# Reading a minibinder's interface with a Chromera velia gag domain protein

The starting design is a 77-residue helical minibinder that lays its first helix across the helices and an adjoining loop of its target, a retrotransposon gag domain-containing protein from Chromera velia CCMP2878. The target sequence may be just one domain of that protein.

Target: MKYGNKTVQKYTDDFIEKTMQIEDITEANLLHDYLRGLPTDIRLAVKRWGVTGLEAVMTVADEEDQLIRGKRTNGDGHVA

Starting design: SRLENLVIIMKLLLFQLDRNAGKGGEEVKAIKFSLEELLDLAENEGISPEIISTKLEYIKKQFQKVFKKYSKEKSNN

Predicted starting complex, target first:
Amino acid sequence: MKYGNKTVQKYTDDFIEKTMQIEDITEANLLHDYLRGLPTDIRLAVKRWGVTGLEAVMTVADEEDQLIRGKRTNGDGHVA
Amino acid sequence: SRLENLVIIMKLLLFQLDRNAGKGGEEVKAIKFSLEELLDLAENEGISPEIISTKLEYIKKQFQKVFKKYSKEKSNN
Repeated sequence: MKYGNKTVQKYTDDFIEKTMQIEDITEANLLHDYLRGLPTDIRLAVKRWGVTGLEAVMTVADEEDQLIRGKRTNGDGHVA
Repeated sequence: SRLENLVIIMKLLLFQLDRNAGKGGEEVKAIKFSLEELLDLAENEGISPEIISTKLEYIKKQFQKVFKKYSKEKSNN
């Protein structure tokens, strides 16, 4: 288990917050860095989906994490 | 460029706001509207990156305040 039992949602929130401090960013560099920090099984699932664009990648990553954790079956207030 | 970096940051903040809209209610919606207006100015009006950066810093502070609050409450469920 990753030390951070935190969700991919938390990881994404933290990533975006850190990005606000970076100069001279590109979407390609952000995407590479974001994927590198994902748990391996989630990163592979995102690549399998073949999505393009940082936002689409973040969406798929969060959805995969939610499916693994079973949060959708607990009625987290919304399926999305 | 500086403007392109600011646009990327604004889009990521909007994405994060959309992901958390159900938790933040009116506060999140207000920040989202401000960001959408600023992004439109940045892409369509040719306003200087310095002015956009100043407005964005204010929005970022409001965003961080709201998100720290909701990060705690999210853990309850």

At one end of binder helix 1, Asn5 and Ile9 rest against the target's loop residue Ile25. In the middle, binder Leu12, Leu13, Phe15 and Gln16 cover a largely hydrophobic patch formed by target Ile16, Met20, Leu54, Glu55 and Met58. Further along, binder Arg19 pairs with target Asp13, while Lys60 and Phe63 reach from binder helix 3 to target Met20.

Every structure and binding effect here is a computed estimate, plausible perhaps, but never measured. All mutations are in the binder, and each design is compared with the reference, the best design so far.

## Helix 1 and the binder's tail

Q: What does trimming one carbon with p.Ile9Val do?

A: Predicted affinity is about the same, so the starting design remains the reference. Ile9 lies against target Ile25, whereas valine only grazes target Thr19, Met20 and Ile25. Binder Asn5 gains a hydrogen bond to the backbone of target Glu23, which may offset the looser fit.

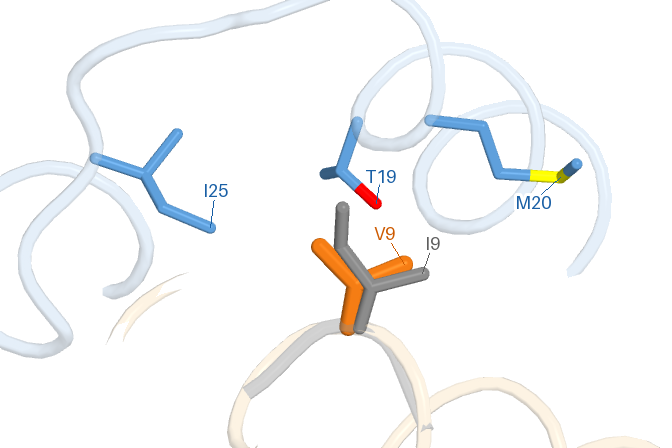
The p.Ile9Val site, with the old side chain in gray, the new one in orange, and target Thr19, Met20 and Ile25 in blue. Each close-up shows one of several predicted models, with close polar atoms joined by dashes; the text follows the consensus of the predictions, so the two can differ.

Q: What happens when p.Arg19Glu reverses a charge?

A: The design is a poorer predicted binder and is set aside. Arg19 leans on target Thr12 and forms a salt bridge with target Asp13. The mutant cannot be placed reliably on the target, but repulsion between glutamate and that aspartate is a reasonable inference.

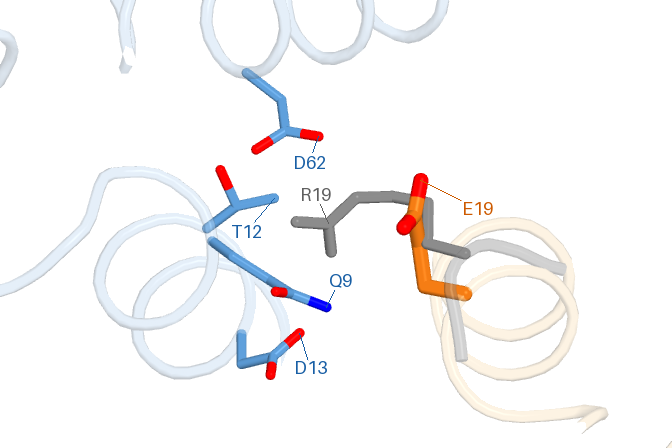
Mutation p.Arg19Glu beside target Gln9, Thr12, Asp13 and Asp62.

Q: How does an added hydroxyl, p.Phe15Tyr, fare?

A: Predicted affinity is essentially unchanged, and phenylalanine stays. Its ring contacts target Glu55 and Met58. Tyrosine keeps the Met58 contact and hydrogen-bonds to the backbone of target Met58 and Thr59, apparently an even exchange for the packing against Glu55.

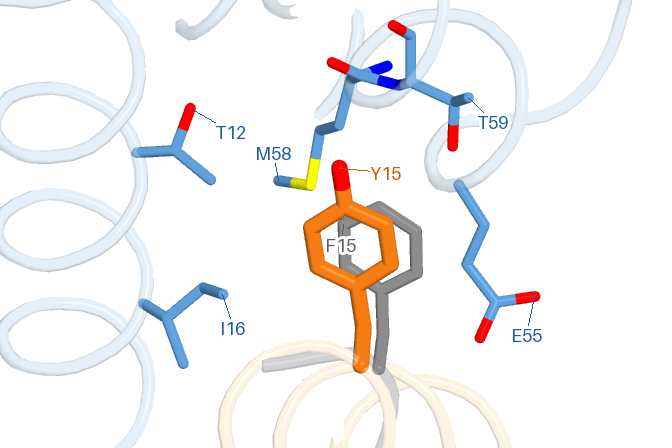
Mutation p.Phe15Tyr among target Thr12, Ile16, Glu55, Met58 and Thr59.

Q: What about p.Phe15Leu, p.Arg19Gln and p.Phe67Leu together?

A: Predicted affinity is lower, and none is kept. The design gives up the ring against target Glu55 and Met58 and the charge facing target Asp13, while binder Phe67 has no stable contact to lose. With no dependable model of the new complex, the cost cannot be assigned to one mutation.

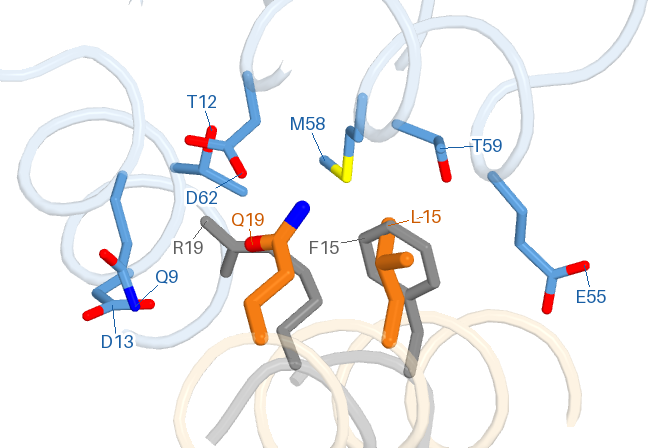
Mutations p.Arg19Gln and p.Phe15Leu with nearby target residues, including Thr12, Asp13, Glu55 and Met58.

Q: What does p.Asn77Val do at the binder's last residue?

A: It gives a comparable predicted binder and is not adopted. Neither asparagine nor valine holds a contact with the target, so the chemistry of this tail position probably matters little.

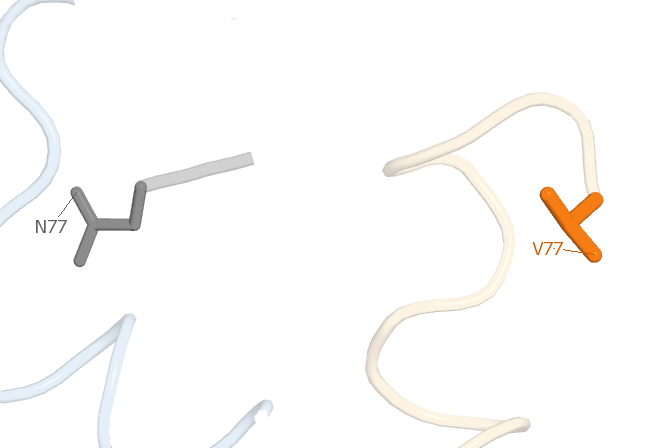
Mutation p.Asn77Val, with the old binder laid onto the new pose and no target residue near enough to draw.

Q: Suppose p.Leu13Ser is combined with p.Arg19Val?

A: The result is a poorer predicted binder, so the reference stands. Leu13 normally touches target Met20, and Arg19 pairs with target Asp13. Serine offers little hydrophobic surface and valine no charge, so either could contribute, though the new binding arrangement is too uncertain to tell.

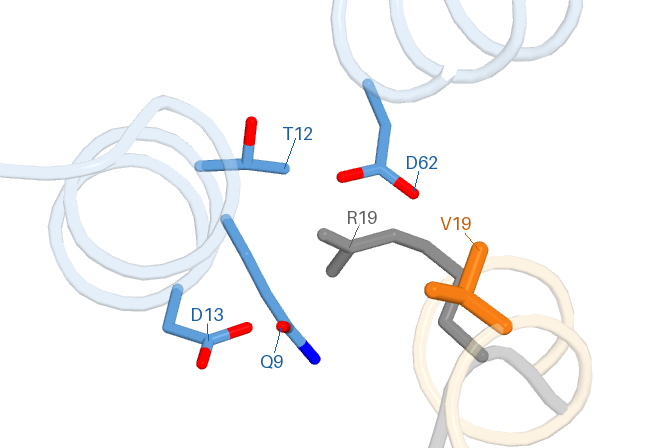
Mutation p.Arg19Val near target Gln9, Thr12, Asp13 and Asp62.

## Around the target's Ile25 loop

Q: What comes of two new arginines, p.Asn5Arg and p.Phe67Arg?

A: Predicted affinity barely moves, and neither is retained. Asn5 hydrogen-bonds to the backbone of target Ile25; Arg5 bonds to that of target Glu23 instead and lies against both residues. Binder position 67, previously unengaged, gains a salt bridge with target Glu17 but approaches the like charge of target Lys10. Binder Lys60 also loses its backbone hydrogen bond to target Met20, so gains and losses may cancel.

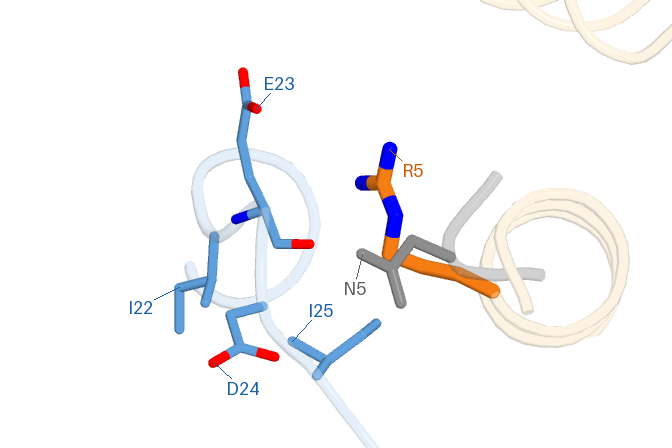
Mutation p.Asn5Arg alongside target Ile22, Glu23, Asp24 and Ile25.

Q: And p.Asn5Ser with p.Arg19Gln?

A: This is a similar predicted binder, leaving the reference in place. Ser5 keeps the hydrogen bond to target Ile25 without asparagine's packing, and Gln19 merely brushes target Gln9 and Asp62. The salt bridge to target Asp13 thus seems dispensable in this combination, which suggests that Gln19 alone may not explain the earlier triple mutant.

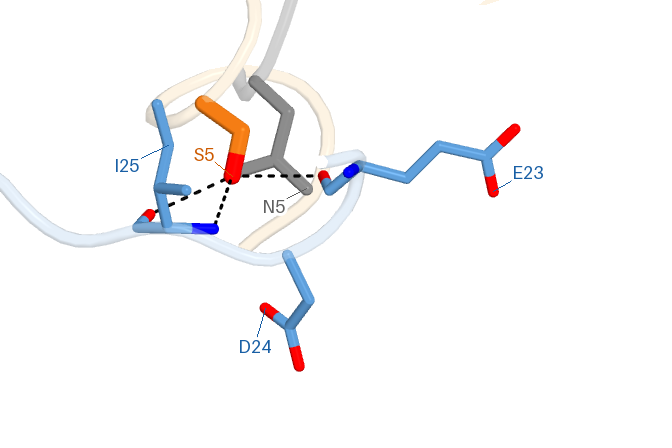
Mutation p.Asn5Ser beside target Glu23, Asp24 and Ile25.

Q: How do two glutamates, p.Ile9Glu and p.Lys68Glu, affect the design?

A: They lower predicted affinity and are dropped. Ile9 sits against target Ile25, whereas Lys68 has no lasting target contact. No trustworthy pose emerges, but a carboxylate may be ill suited to a loop that is both hydrophobic and acidic. An effect of Glu68 cannot be excluded.

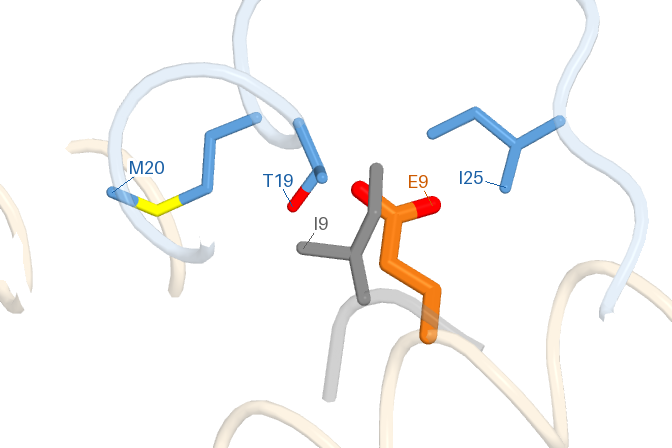
Mutation p.Ile9Glu near target Thr19, Met20 and Ile25.

Q: What follows from p.Asn5Ala, p.Phe67Leu and p.Lys68Leu?

A: Predicted affinity stays about level, and the reference is unchanged. Ala5 still touches target Ile25 but lacks asparagine's hydrogen bond, and binder Lys60 loses its bond to target Met20. Binder positions 67 and 68 engage the target neither before nor after. Neither hydrogen bond appears essential.

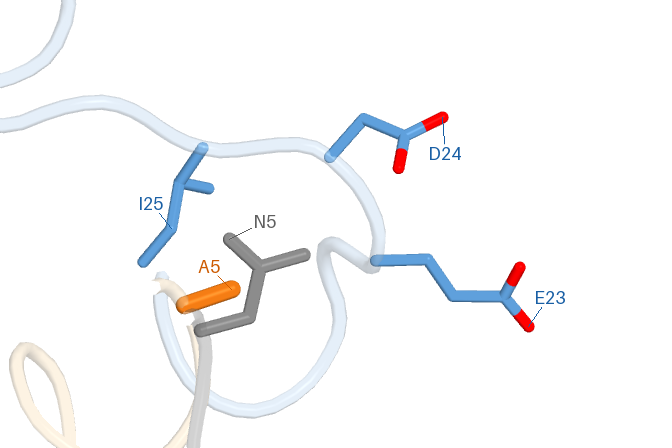
Mutation p.Asn5Ala next to target Glu23, Asp24 and Ile25.

## The central patch

Q: Where do p.Lys11Phe, p.Phe15Asn and p.Gln64Met lead?

A: To a poorer predicted binder, which is discarded. In the reference, Lys11 only skims target Glu55 and Gln64 only skims target Met20, while Phe15 rests on target Glu55 and Met58. Replacing that ring with a small polar amide is a plausible cause, but the mutations are not separated and the new pose is unreliable.

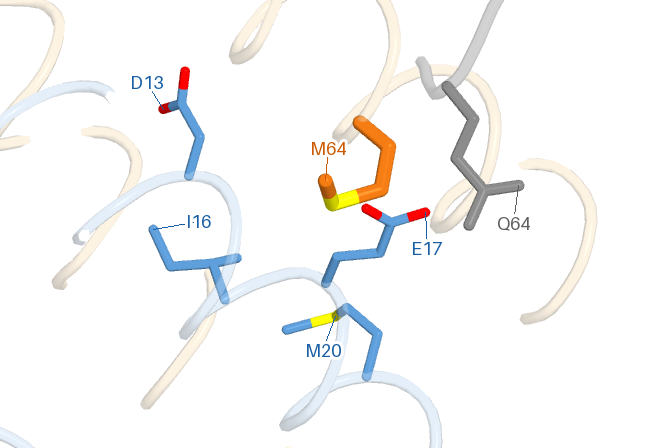
Mutation p.Gln64Met with target Asp13, Ile16, Glu17 and Met20.

Q: What does a larger ring, p.Phe15Trp, do?

A: Predicted affinity is higher, and this design becomes the reference. Tryptophan keeps phenylalanine's contacts with target Glu55 and Met58 and extends to target Thr12, Ile16 and Thr59, with hydrogen bonds to Thr59 and the Glu55 backbone. The indole probably suits this site because it spans two target helices while offering a hydrogen-bond donor. Elsewhere, binder Lys32 gains a salt bridge with target Glu55, binder Arg19 leaves target Thr12, and binder Lys60 loses its bond to target Met20.

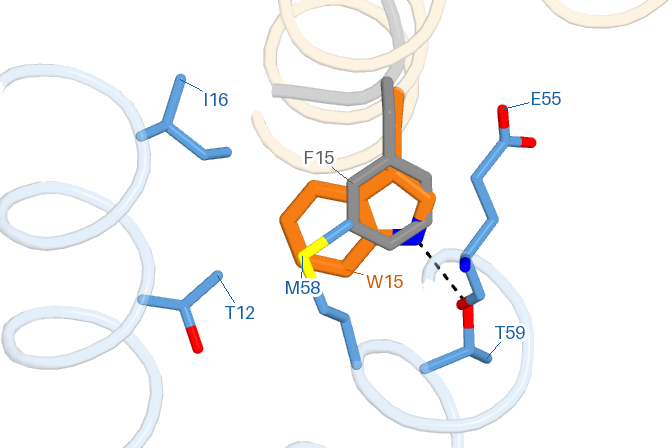
Mutation p.Phe15Trp among target Thr12, Ile16, Glu55, Met58 and Thr59.

Q: What about rings at the nearby leucines, p.Leu12Phe and p.Leu13Tyr?

A: The design is a far poorer predicted binder, and both leucines stay. In the reference, Leu12 nestles among target Ile16, Thr19, Leu54 and Met58, and Leu13 meets target Met20. The mutant has no convincing placement. Rigid rings may overcrowd an already filled surface, though either or both could be responsible.

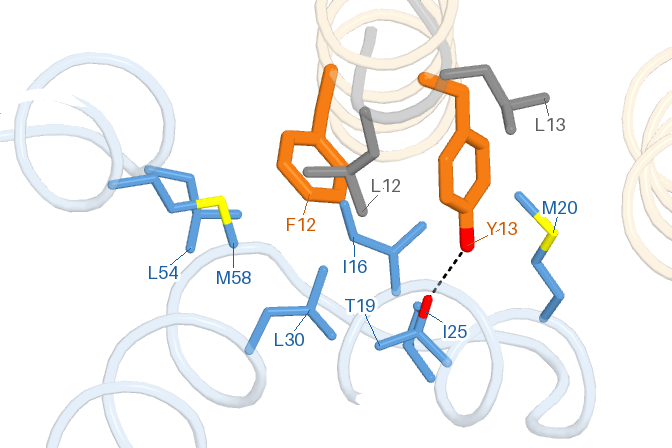
Mutations p.Leu12Phe and p.Leu13Tyr with surrounding target residues, including Ile16, Thr19, Met20, Leu54 and Met58.

## The edges of the interface

Q: How does p.Asn20Tyr fare, further along helix 1?

A: Predicted affinity is lower, so Asn20 remains. Asparagine just reaches target Gln9, and tyrosine makes only glancing contact with target Gln9 and Asp13. Binder Phe63 gains contact with target Met20, but binder Leu12 loses target Thr19 and binder Lys32 loses its salt bridge to target Glu55. The bulky ring may shift how the binder sits.

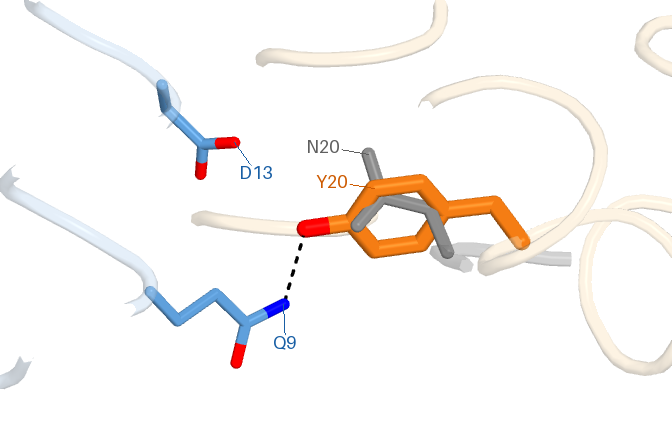
Mutation p.Asn20Tyr near target Gln9 and Asp13.

Q: What happens with p.Lys11Arg and p.Asp18Lys?

A: The pair makes a better predicted binder, and both join Trp15 in the reference. Where Lys11 hardly meets target Glu55, Arg11 lies against it and forms salt bridges with both it and target Glu27. Arginine's broad guanidinium group is well suited to linking carboxylates. Binder position 18 has no stable contact either way, yet its charge reversal could favor an acidic target at longer range, so Arg11 cannot take sole credit.

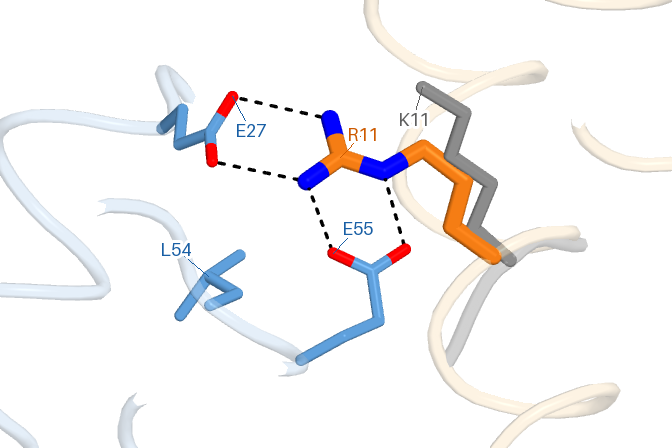
Mutation p.Lys11Arg with target Glu27, Leu54 and Glu55.

Q: What is the effect of p.Asn5Ser, p.Ile9Lys and p.Glu57Asn?

A: Predicted affinity is higher, and all three enter the reference. Binder position 5 stays against target Ile25 while its backbone partner switches from target Glu23 to Ile25. Lys9 gives up isoleucine's contact with target Thr19, keeps target Met20 and Ile25, and adds hydrogen bonds to the backbone of target Met20 and Ile22. Binder Leu12 also gains target Met20, while binder position 57 remains unengaged.

Lysine's hydrocarbon stem can pack while its tip donates hydrogen bonds to carbonyls, which valine and glutamate side chains cannot do here. That fits the results at position 9, although this design does not isolate lysine's share.

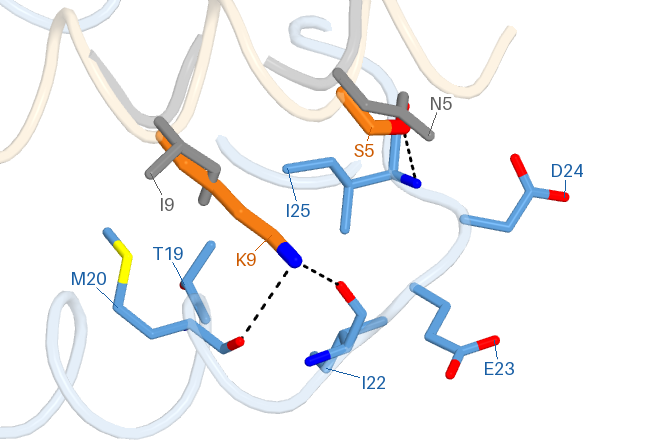
Mutations p.Ile9Lys and p.Asn5Ser beside target Thr19, Met20 and Ile22 through Ile25.

Q: On this background, what does p.Asn20Tyr do alongside p.Gln64Lys?

A: Predicted affinity is far lower, and the reference holds. Tyr20 replaces a faint contact to target Gln9 with a hydrogen bond to target Asp13, which binder Phe67 now also touches. Binder position 64 has no steady partner before or after. However, binder Leu12 loses target Leu54, and the salt bridge from binder Lys32 to target Glu55 breaks again. New contacts at the edge seem to come at the center's expense, though they do not clearly explain the size of the drop.

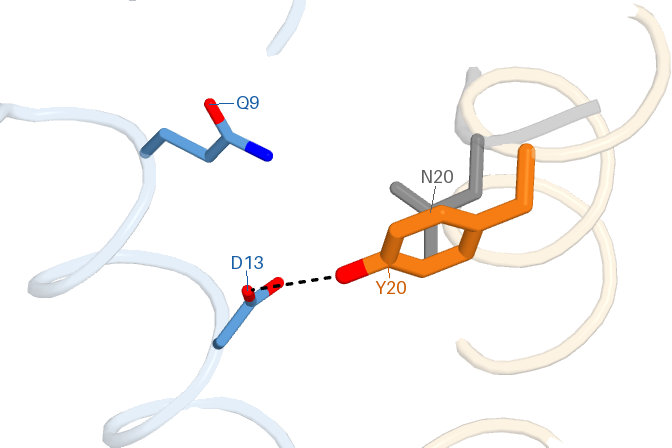
Mutation p.Asn20Tyr with target Gln9 and Asp13.

## The interface as a whole

The best design overall carries p.Asn5Ser, p.Ile9Lys, p.Lys11Arg, p.Phe15Trp, p.Asp18Lys and p.Glu57Asn. It is a far better predicted binder than the start, and its interface is modelled with confidence.

Final design: SRLESLVIKMRLLLWQLKRNAGKGGEEVKAIKFSLEELLDLAENEGISPEIISTKLNYIKKQFQKVFKKYSKEKSNN

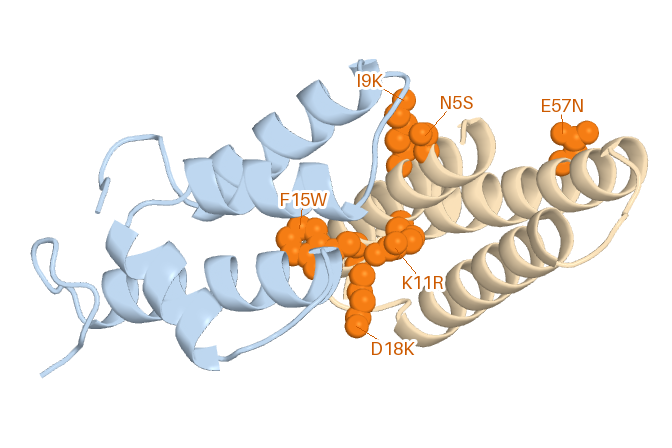
The whole final complex, with the target in pale blue, the binder in pale orange, and side chains that differ from the start as orange spheres.

The predictions favor an interface carried by binder helix 1. At its center they favor Trp15, reaching from target Thr12 and Ile16 to Glu55, Met58 and Thr59, with leucines at binder positions 12 and 13 over the hydrophobic patch. Beside that, they favor positive side chains: binder Arg11 between target Glu27 and Glu55, supported by binder Lys32.

At the target's loop, the favored design uses binder Ile8 for packing and Lys9 for both packing and backbone hydrogen bonds, while position 5, here serine, tolerates varied side chains. At the other end, binder Gln16 and Arg19 offer polar partners to target Asp13, although glutamine at 19 is tolerated in one combination.

The predictions argue against glutamate at binder position 19 and tyrosine at 20. Less certainly, because the mutations come in groups, they also disfavor glutamate at 9, serine at 13, smaller nonaromatic residues at 15, and aromatic rings at 12 and 13 together.